# Designing a minibinder for a Phytophthora Crinkler domain

An isoleucine on a strand sits at the middle of this binding site, with the chain's first methionine to one side and an acidic patch of helix to the other. The target is a Crinkler effector protein N-terminal domain-containing protein from Phytophthora, and the sequence shown may cover just one domain of it. All structures and outcomes here come from computation, and no experiment supports them.

Target sequence: MVLLNYALVGERGVSSIIVDELMTVAILKKEIKKDNPATITGDAKDLQLYLAKKQDEWLPDNGALNTLLESEIDTSSYLHMRGLWELRKPELFGPGVSLGKKVVHVLVVVPTEKRAASDPVPALDRCI

Starting binder, 63 residues: NLLKYKKLKKKFEKLLKIFEKKASSSQYKLYKRAIRLFYESKSYEKKERIYELFSEFIKENFN

Predicted complex (target, then binder):
Amino acid sequence: MVLLNYALVGERGVSSIIVDELMTVAILKKEIKKDNPATITGDAKDLQLYLAKKQDEWLPDNGALNTLLESEIDTSSYLHMRGLWELRKPELFGPGVSLGKKVVHVLVVVPTEKRAASDPVPALDRCI
Amino acid sequence: NLLKYKKLKKKFEKLLKIFEKKASSSQYKLYKRAIRLFYESKSYEKKERIYELFSEFIKENFN
Repeated sequence: MVLLNYALVGERGVSSIIVDELMTVAILKKEIKKDNPATITGDAKDLQLYLAKKQDEWLPDNGALNTLLESEIDTSSYLHMRGLWELRKPELFGPGVSLGKKVVHVLVVVPTEKRAASDPVPALDRCI
Repeated sequence: NLLKYKKLKKKFEKLLKIFEKKASSSQYKLYKRAIRLFYESKSYEKKERIYELFSEFIKENFN
């Protein structure tokens, strides 16, 4: 069991979650949706999770974080957490990883619902 | 041993009362999750770990 702090991009504030580090990132997405049913209405698999670590330091939970969350986040600056990875992976939250205090561990990007109604052949890519 | 489970349960319930008095609305998700995980876990070691994480969260965030 580990306690992780996460922030939803586009929303102010940090939330906390207790999960088993043997879980995959895919399962973590489901648990995050379970804790945020009003905000996350789409499929959990469509969440994009990023490790909130830049230059080997966790992002501090402060006013600058809230400004960052309300802006256009450059996701290329953060490690994309792949669905099949286990949370105990050394690059994520393995035994040697310090979680620090008053920081964010995970940035959660909730995909903007995009209507495909304007695209005349939206299913063609799936058929090929 | 049922006695160690009862002692841990009482300690956890004391933490719940502290949390109820001090938590923000955004922290209420952790409260509900900690309760669910603690009572659903069958292992003493898992219950103890959940208690430790919740205790540390309270110490860092409420005092």

The binder meets the target with helices 2 and 3. On helix 2, L30 and L37 lie against target I18, the central isoleucine, while R33 reaches toward the acidic E31 and D35. Helix 3 runs past the target's first residues and on to K101. Every swap is made in the binder, and each variant is compared with the parent, the best design so far.

## The two helices facing the target

What do K29R and L30N do in helix 2? They make predicted binding much weaker. In the parent, K29 hydrogen-bonds to target N36, and L30 nestles against target L3, S16, I17 and I18. The variant cannot be placed reliably. Polar asparagine probably suits this largely nonpolar surface poorly, though the arginine may contribute.

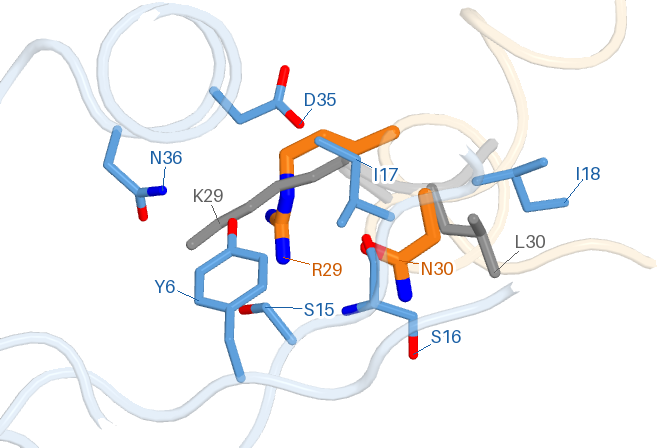
Binder swaps L30N and K29R near target S16, I17, I18 and N36, with old side chains gray, new ones orange and target residues blue. Throughout, dashed lines are the polar contacts of just the one model drawn; a bond that most other predictions lack is treated as absent in the text.

How do R49Q and F57N fare in helix 3? The pair ranks far worse, with no dependable binding position. Parent R49 rests on target M1 and hydrogen-bonds to its backbone, while F57 covers target L3. Both replacements are smaller and polar, so the helix may lose its hold at two places.

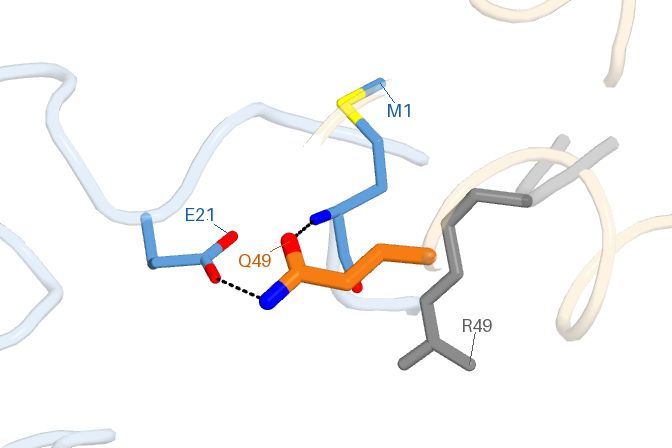
Binder swap R49Q beside target M1 and E21.

What comes of S26G with E60D? They are predicted to be harmless, without a gain, so the parent stays. Binder S26 only grazes target V14 and S15, and glycine gives up that touch. D60 stays against target K101 and adds a salt bridge, a pairing of opposite charges, while binder L30 loses target L3. These shifts may be minor or may cancel.

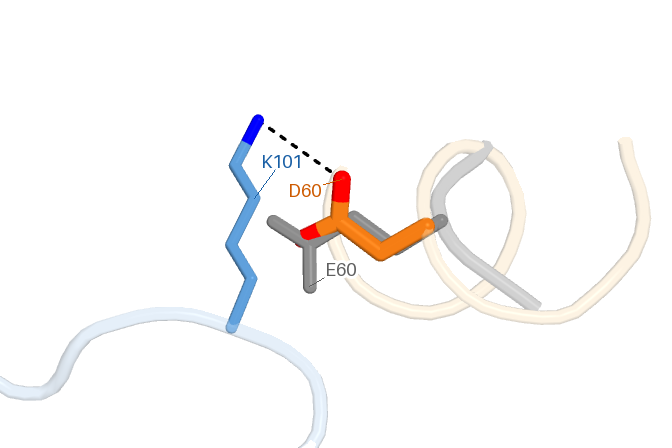
Binder swap E60D beside target K101.

## The acidic patch and the amino terminus

How does helix 2 respond to L30P and R33M? The variant underperforms severely in silico, and its placement is uncertain. Parent R33 lies along target I17, I18 and E31, hydrogen-bonds to the backbones of I18 and E31, and forms salt bridges with E31 and D35. Methionine offers a long side chain but no charge. Proline may also distort the helix where L30 meets the strand, so either swap could be responsible.

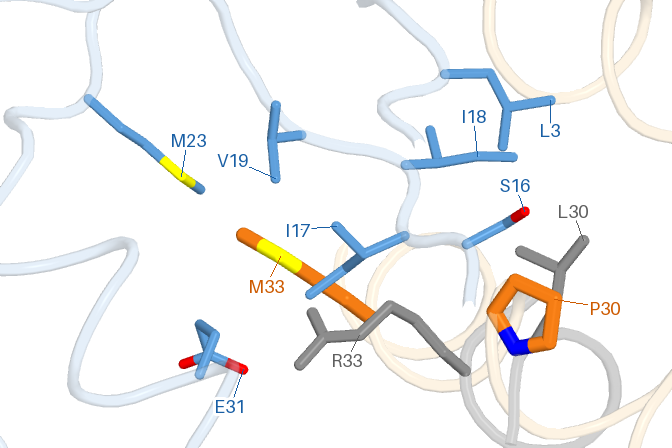
Binder swaps R33M and L30P near target L3, I17, I18 and E31.

What happens with R33Y and K46H? Together they are predicted to be very harmful, and no trustworthy complex emerges. Binder K46 only brushes target D20, which makes the loss of R33 the likelier cause. Tyrosine can donate a hydrogen bond but cannot form salt bridges with target E31 and D35.

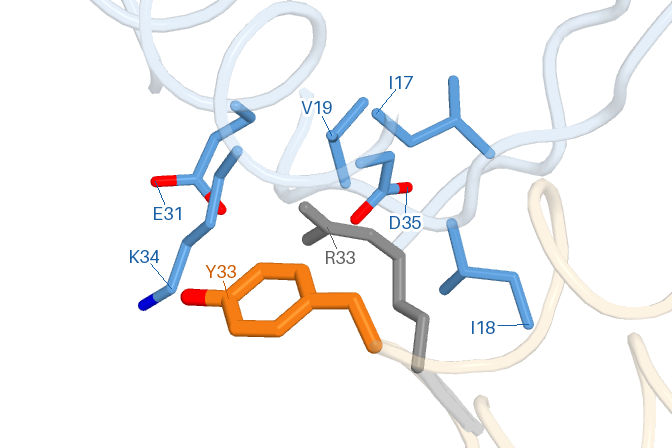
Binder swap R33Y, overlaid on the parent's pose, near target I18, E31 and D35.

Where do I50K and E60M leave the design? It ranks much worse and has no clear docking position. In the parent, I50 sits against target M1 and E60 against target K101. Lysine brings a charge to a nonpolar contact, while methionine removes an acid from beside a basic residue. Both are plausible costs.

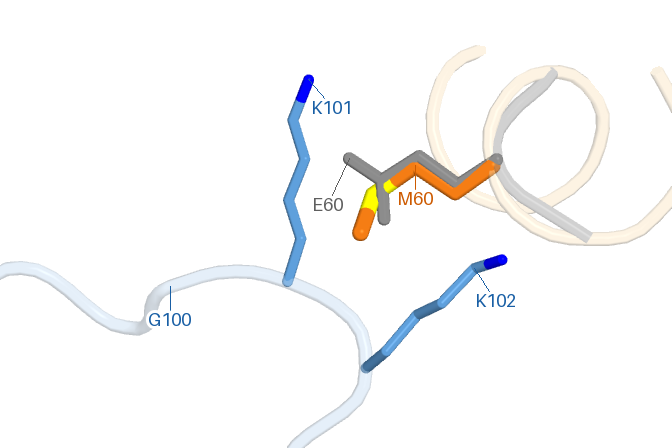
Binder swap E60M, overlaid on the parent's pose, near target G100, K101 and K102.

What is the effect of K29Q with R33I? They are predicted to impair binding greatly. Binder Q29 loses the hydrogen bond to target N36 and merely skims D35. Of the arginine's contacts, I33 keeps only the packing against target I17. A short, branched hydrocarbon cannot supply the salt bridges or backbone hydrogen bonds, which likely explains much of the drop.

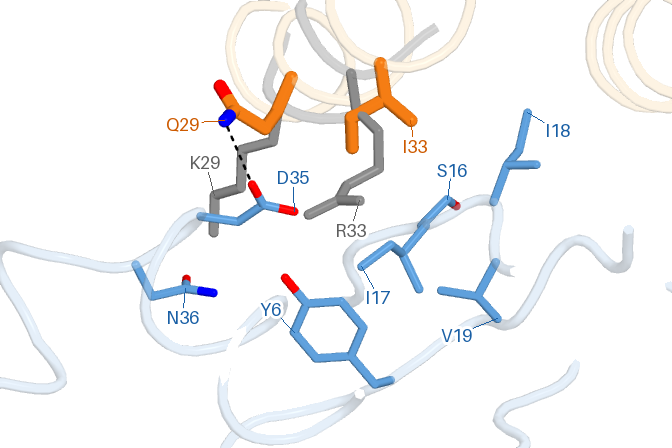
Binder swaps R33I and K29Q near target I17, I18, D35 and N36.

And R33K together with I50R? Predicted binding is far weaker, and the model finds no convincing placement. Lysine keeps the positive charge but lacks arginine's flat tip, which can donate hydrogen bonds in several directions. R50 also puts a charge where isoleucine met target M1, so this variant cannot show whether lysine alone would serve.

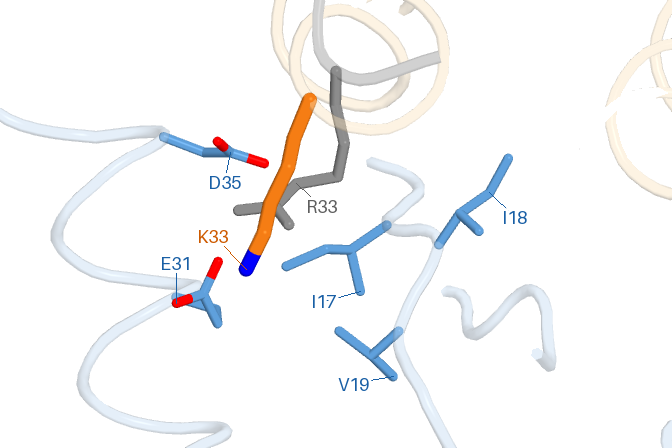
Binder swap R33K, overlaid on the parent's pose, near target I18, E31 and D35.

## The strand surface

What do Y28M and F57Y bring? This variant outperforms the parent in silico and replaces it, carrying both swaps forward. Binder position 28 has no lasting target contact with either side chain. Y57 keeps the packing against target L3 and extends it to S16. A ring with a hydroxyl plausibly suits a spot where leucine adjoins serine, although M28 could help indirectly.

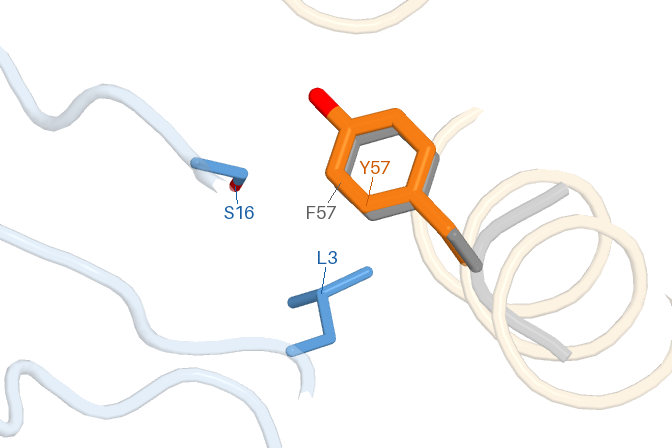
Binder swap F57Y beside target L3 and S16.

How does the new parent take L30F and R33D? They are predicted to be strongly harmful. Binder F30 still touches target S16 and I18, trading I17 for L3. D33 loses all of the arginine's contacts and sets a negative charge near target D35. Turning attraction into repulsion is probably the larger problem.

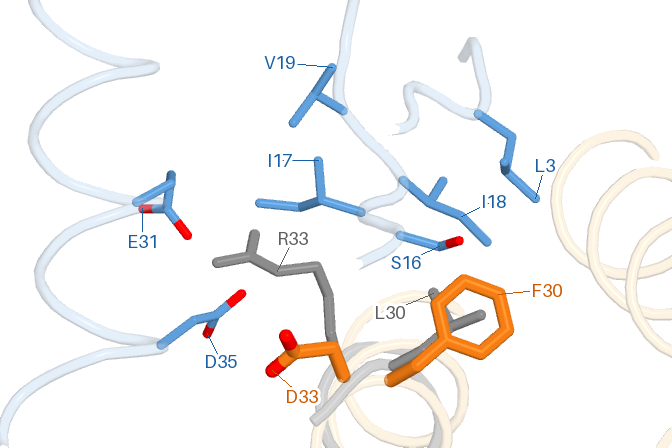
Binder swaps R33D and L30F near target L3, S16, I18, E31 and D35.

What follows from R33W with Y57A? The design ranks far worse, and its position on the target is unresolved. Tryptophan brings bulk but no charge to pair with target E31 and D35. Alanine removes the ring that covers target L3 and S16, so both helices probably lose support.

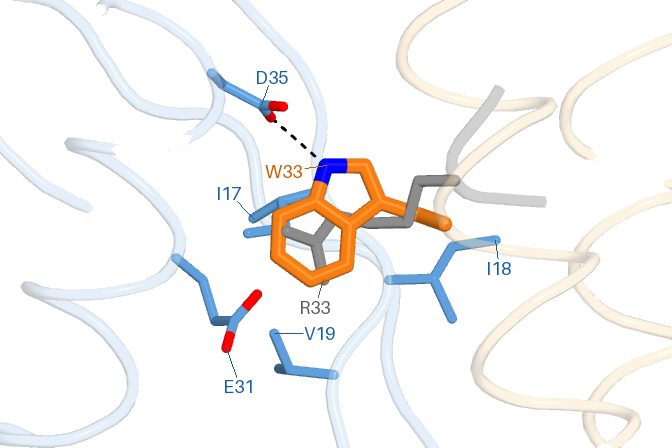
Binder swap R33W near target I17, I18, E31 and D35.

## The first methionine and the lysine loop

What changes with E20K and R49K? Predicted binding is about the same, and neither swap is kept. Binder position 20, on helix 1, stays clear of the target. K49 rests against target M1 without the arginine's backbone hydrogen bond, while binder E60 gains a salt bridge to target K101. A long basic side chain appears sufficient at 49, though the new bridge could mask a small loss.

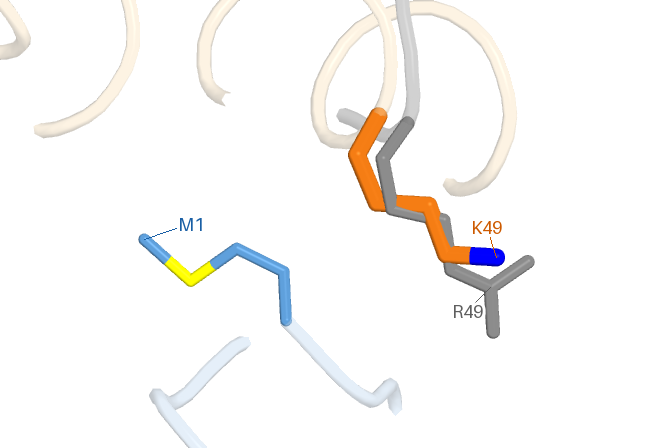
Binder swap R49K beside target M1.

How does S41E combine with E60D? The variant ranks level with the parent, which remains in place. E41, in a binder loop, makes only glancing contact with target M1. D60 again adds a salt bridge to target K101, and binder K29 loses the packing it has against target D35 in this parent. The bridge may be worth little because exposed charges are already well served by water.

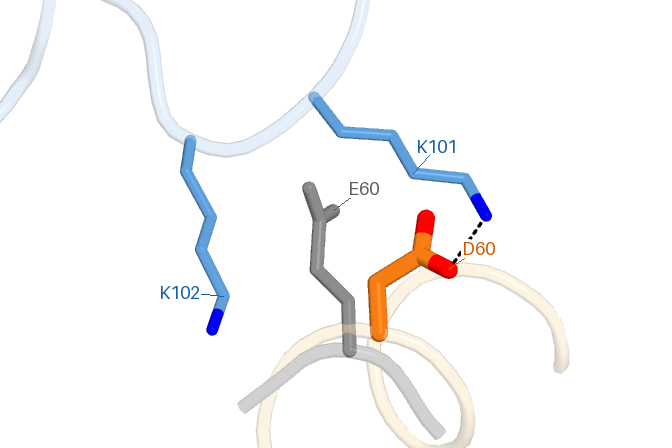
Binder swap E60D near target K101 and K102.

What about L30I and L53W? They are predicted to impair binding severely, leaving no reliable model of the complex. In this parent, L30 lies on target S16, I17 and I18, and L53 fits among target M1, V2, L3 and I18. Both swaps stay hydrophobic, which points to shape: tryptophan may be too large, and isoleucine branches closer to the backbone than leucine does.

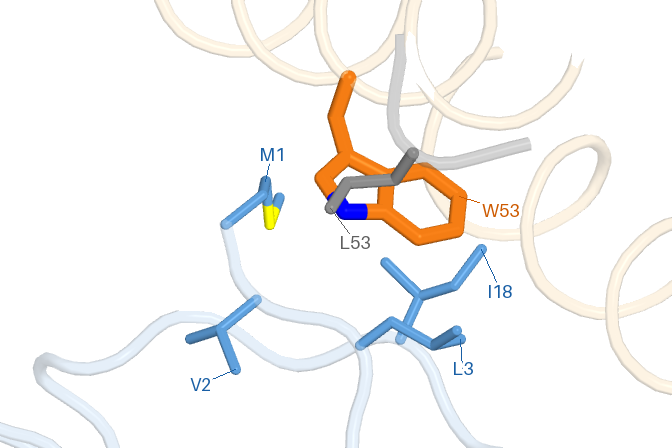
Binder swap L53W among target M1, V2, L3 and I18.

How do I50M and E60W compare with the parent? They underperform by a wide margin in silico. Binder M50 keeps target M1 and adds I18, and W60 still lies against target K101. Elsewhere, binder R33 loses its hydrogen bond to the I18 backbone and L53 loses target L3. The new side chains may nudge the binder out of position, but the contacts do not fully explain so large a drop.

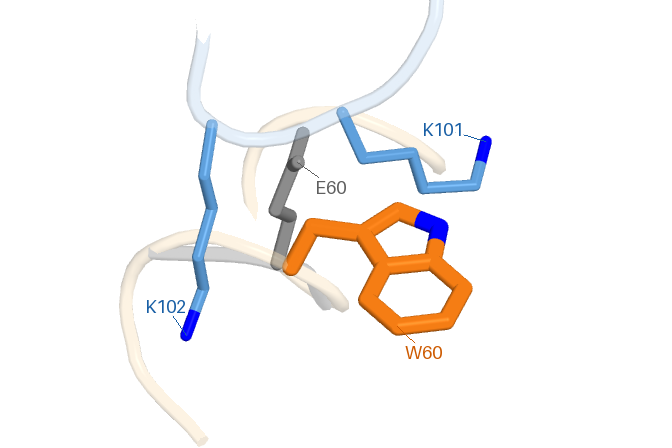
Binder swap E60W near target K101 and K102.

## The binder's outer positions

What is the result of K32R and I35K in helix 2? They are predicted to be helpful, and this variant becomes the parent. Neither position holds a steady target contact before or after, and binder K29 loses its packing against target D35. The contacts do not account for the gain. Added positive charge near the acidic patch, or one less exposed hydrophobic residue, might contribute.

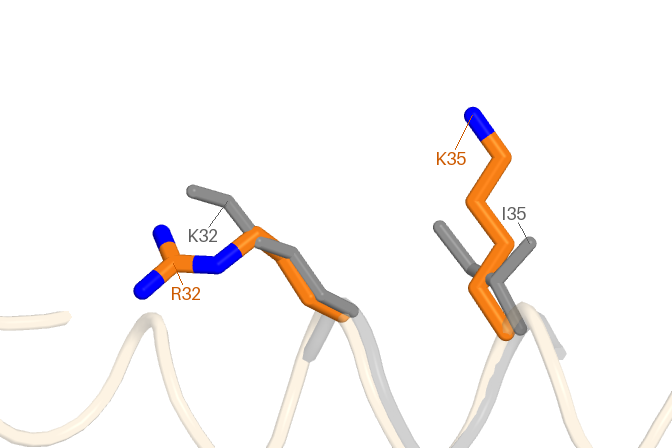
Binder swaps K32R and I35K, with no target residue near enough to draw.

What do L8V in helix 1 and S25P in helix 2 do? The ranking is essentially unchanged, so the parent stands. Neither position engages the target. Binder K29 gains a hydrogen bond to target S15 and packing against D35, L30 loses target L3, and R36 moves away from the like charge of target K34. These rearrangements bring no net predicted benefit.

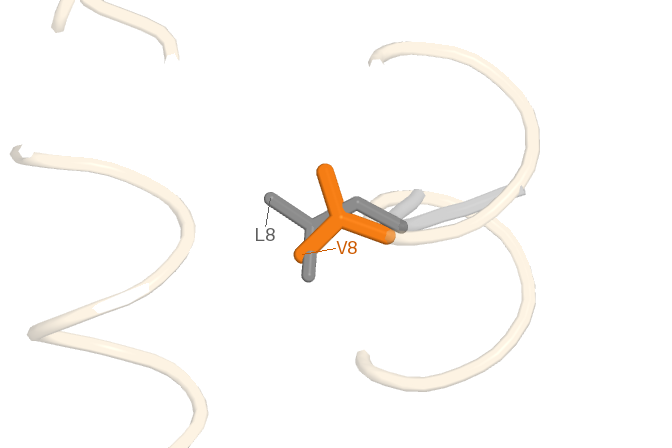
Binder swap L8V, with no target residue within drawing range.

How does the design respond to E20K with K59D? The pair is predicted to be harmless but no better, and is not carried forward. These opposite charge reversals, on binder helices 1 and 3, make no persistent target contact, which probably explains the tolerance.

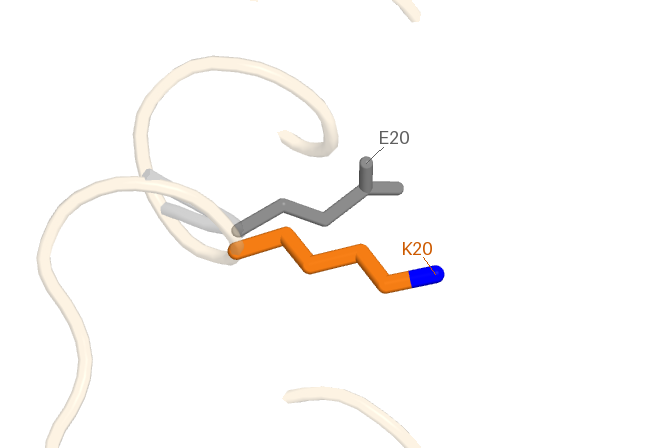
Binder swap E20K, with no target residue close enough to show.

## What this target wants from a binder

The best design carries Y28M, K32R, I35K and F57Y. It ranks better than the start, and its interface is predicted with confidence.

Final binder: NLLKYKKLKKKFEKLLKIFEKKASSSQMKLYRRAKRLFYESKSYEKKERIYELFSEYIKENFN

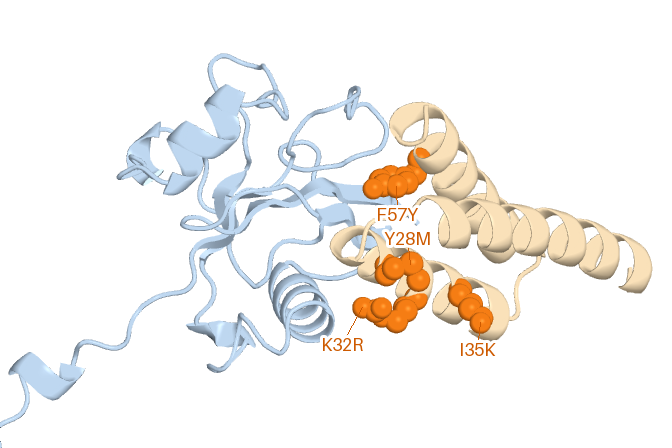
The final complex, with the target pale blue, the binder pale orange and side chains that differ from the start as orange spheres.

The predictions favor a hydrophobic face over target M1, V2, L3, I17 and I18. Binder L30 and L53 form its center, flanked by I50 and the untested L37. An aromatic ring belongs at binder position 57, where tyrosine reaches both target L3 and S16.

They also favor arginine at binder position 33, which in the best design packs along target I17 and I18, bridges to E31 and D35, and hydrogen-bonds to the E31 backbone. Every variant replacing it ranks far worse, although each carries a second swap. At the edges, the models support binder K29 near target N36, arginine or lysine at 49 against target M1, and either acid at 60 beside target K101.

The predictions argue against polar or helix-breaking residues at binder position 30, an acid at 33, positive charge at 50, extra bulk at 53, small side chains at 57 and hydrophobic ones at 60. Since the swaps come in pairs, these cautions remain inferences. Outer positions appear more forgiving and may even offer gains, while an extra contact does not by itself mean stronger predicted binding.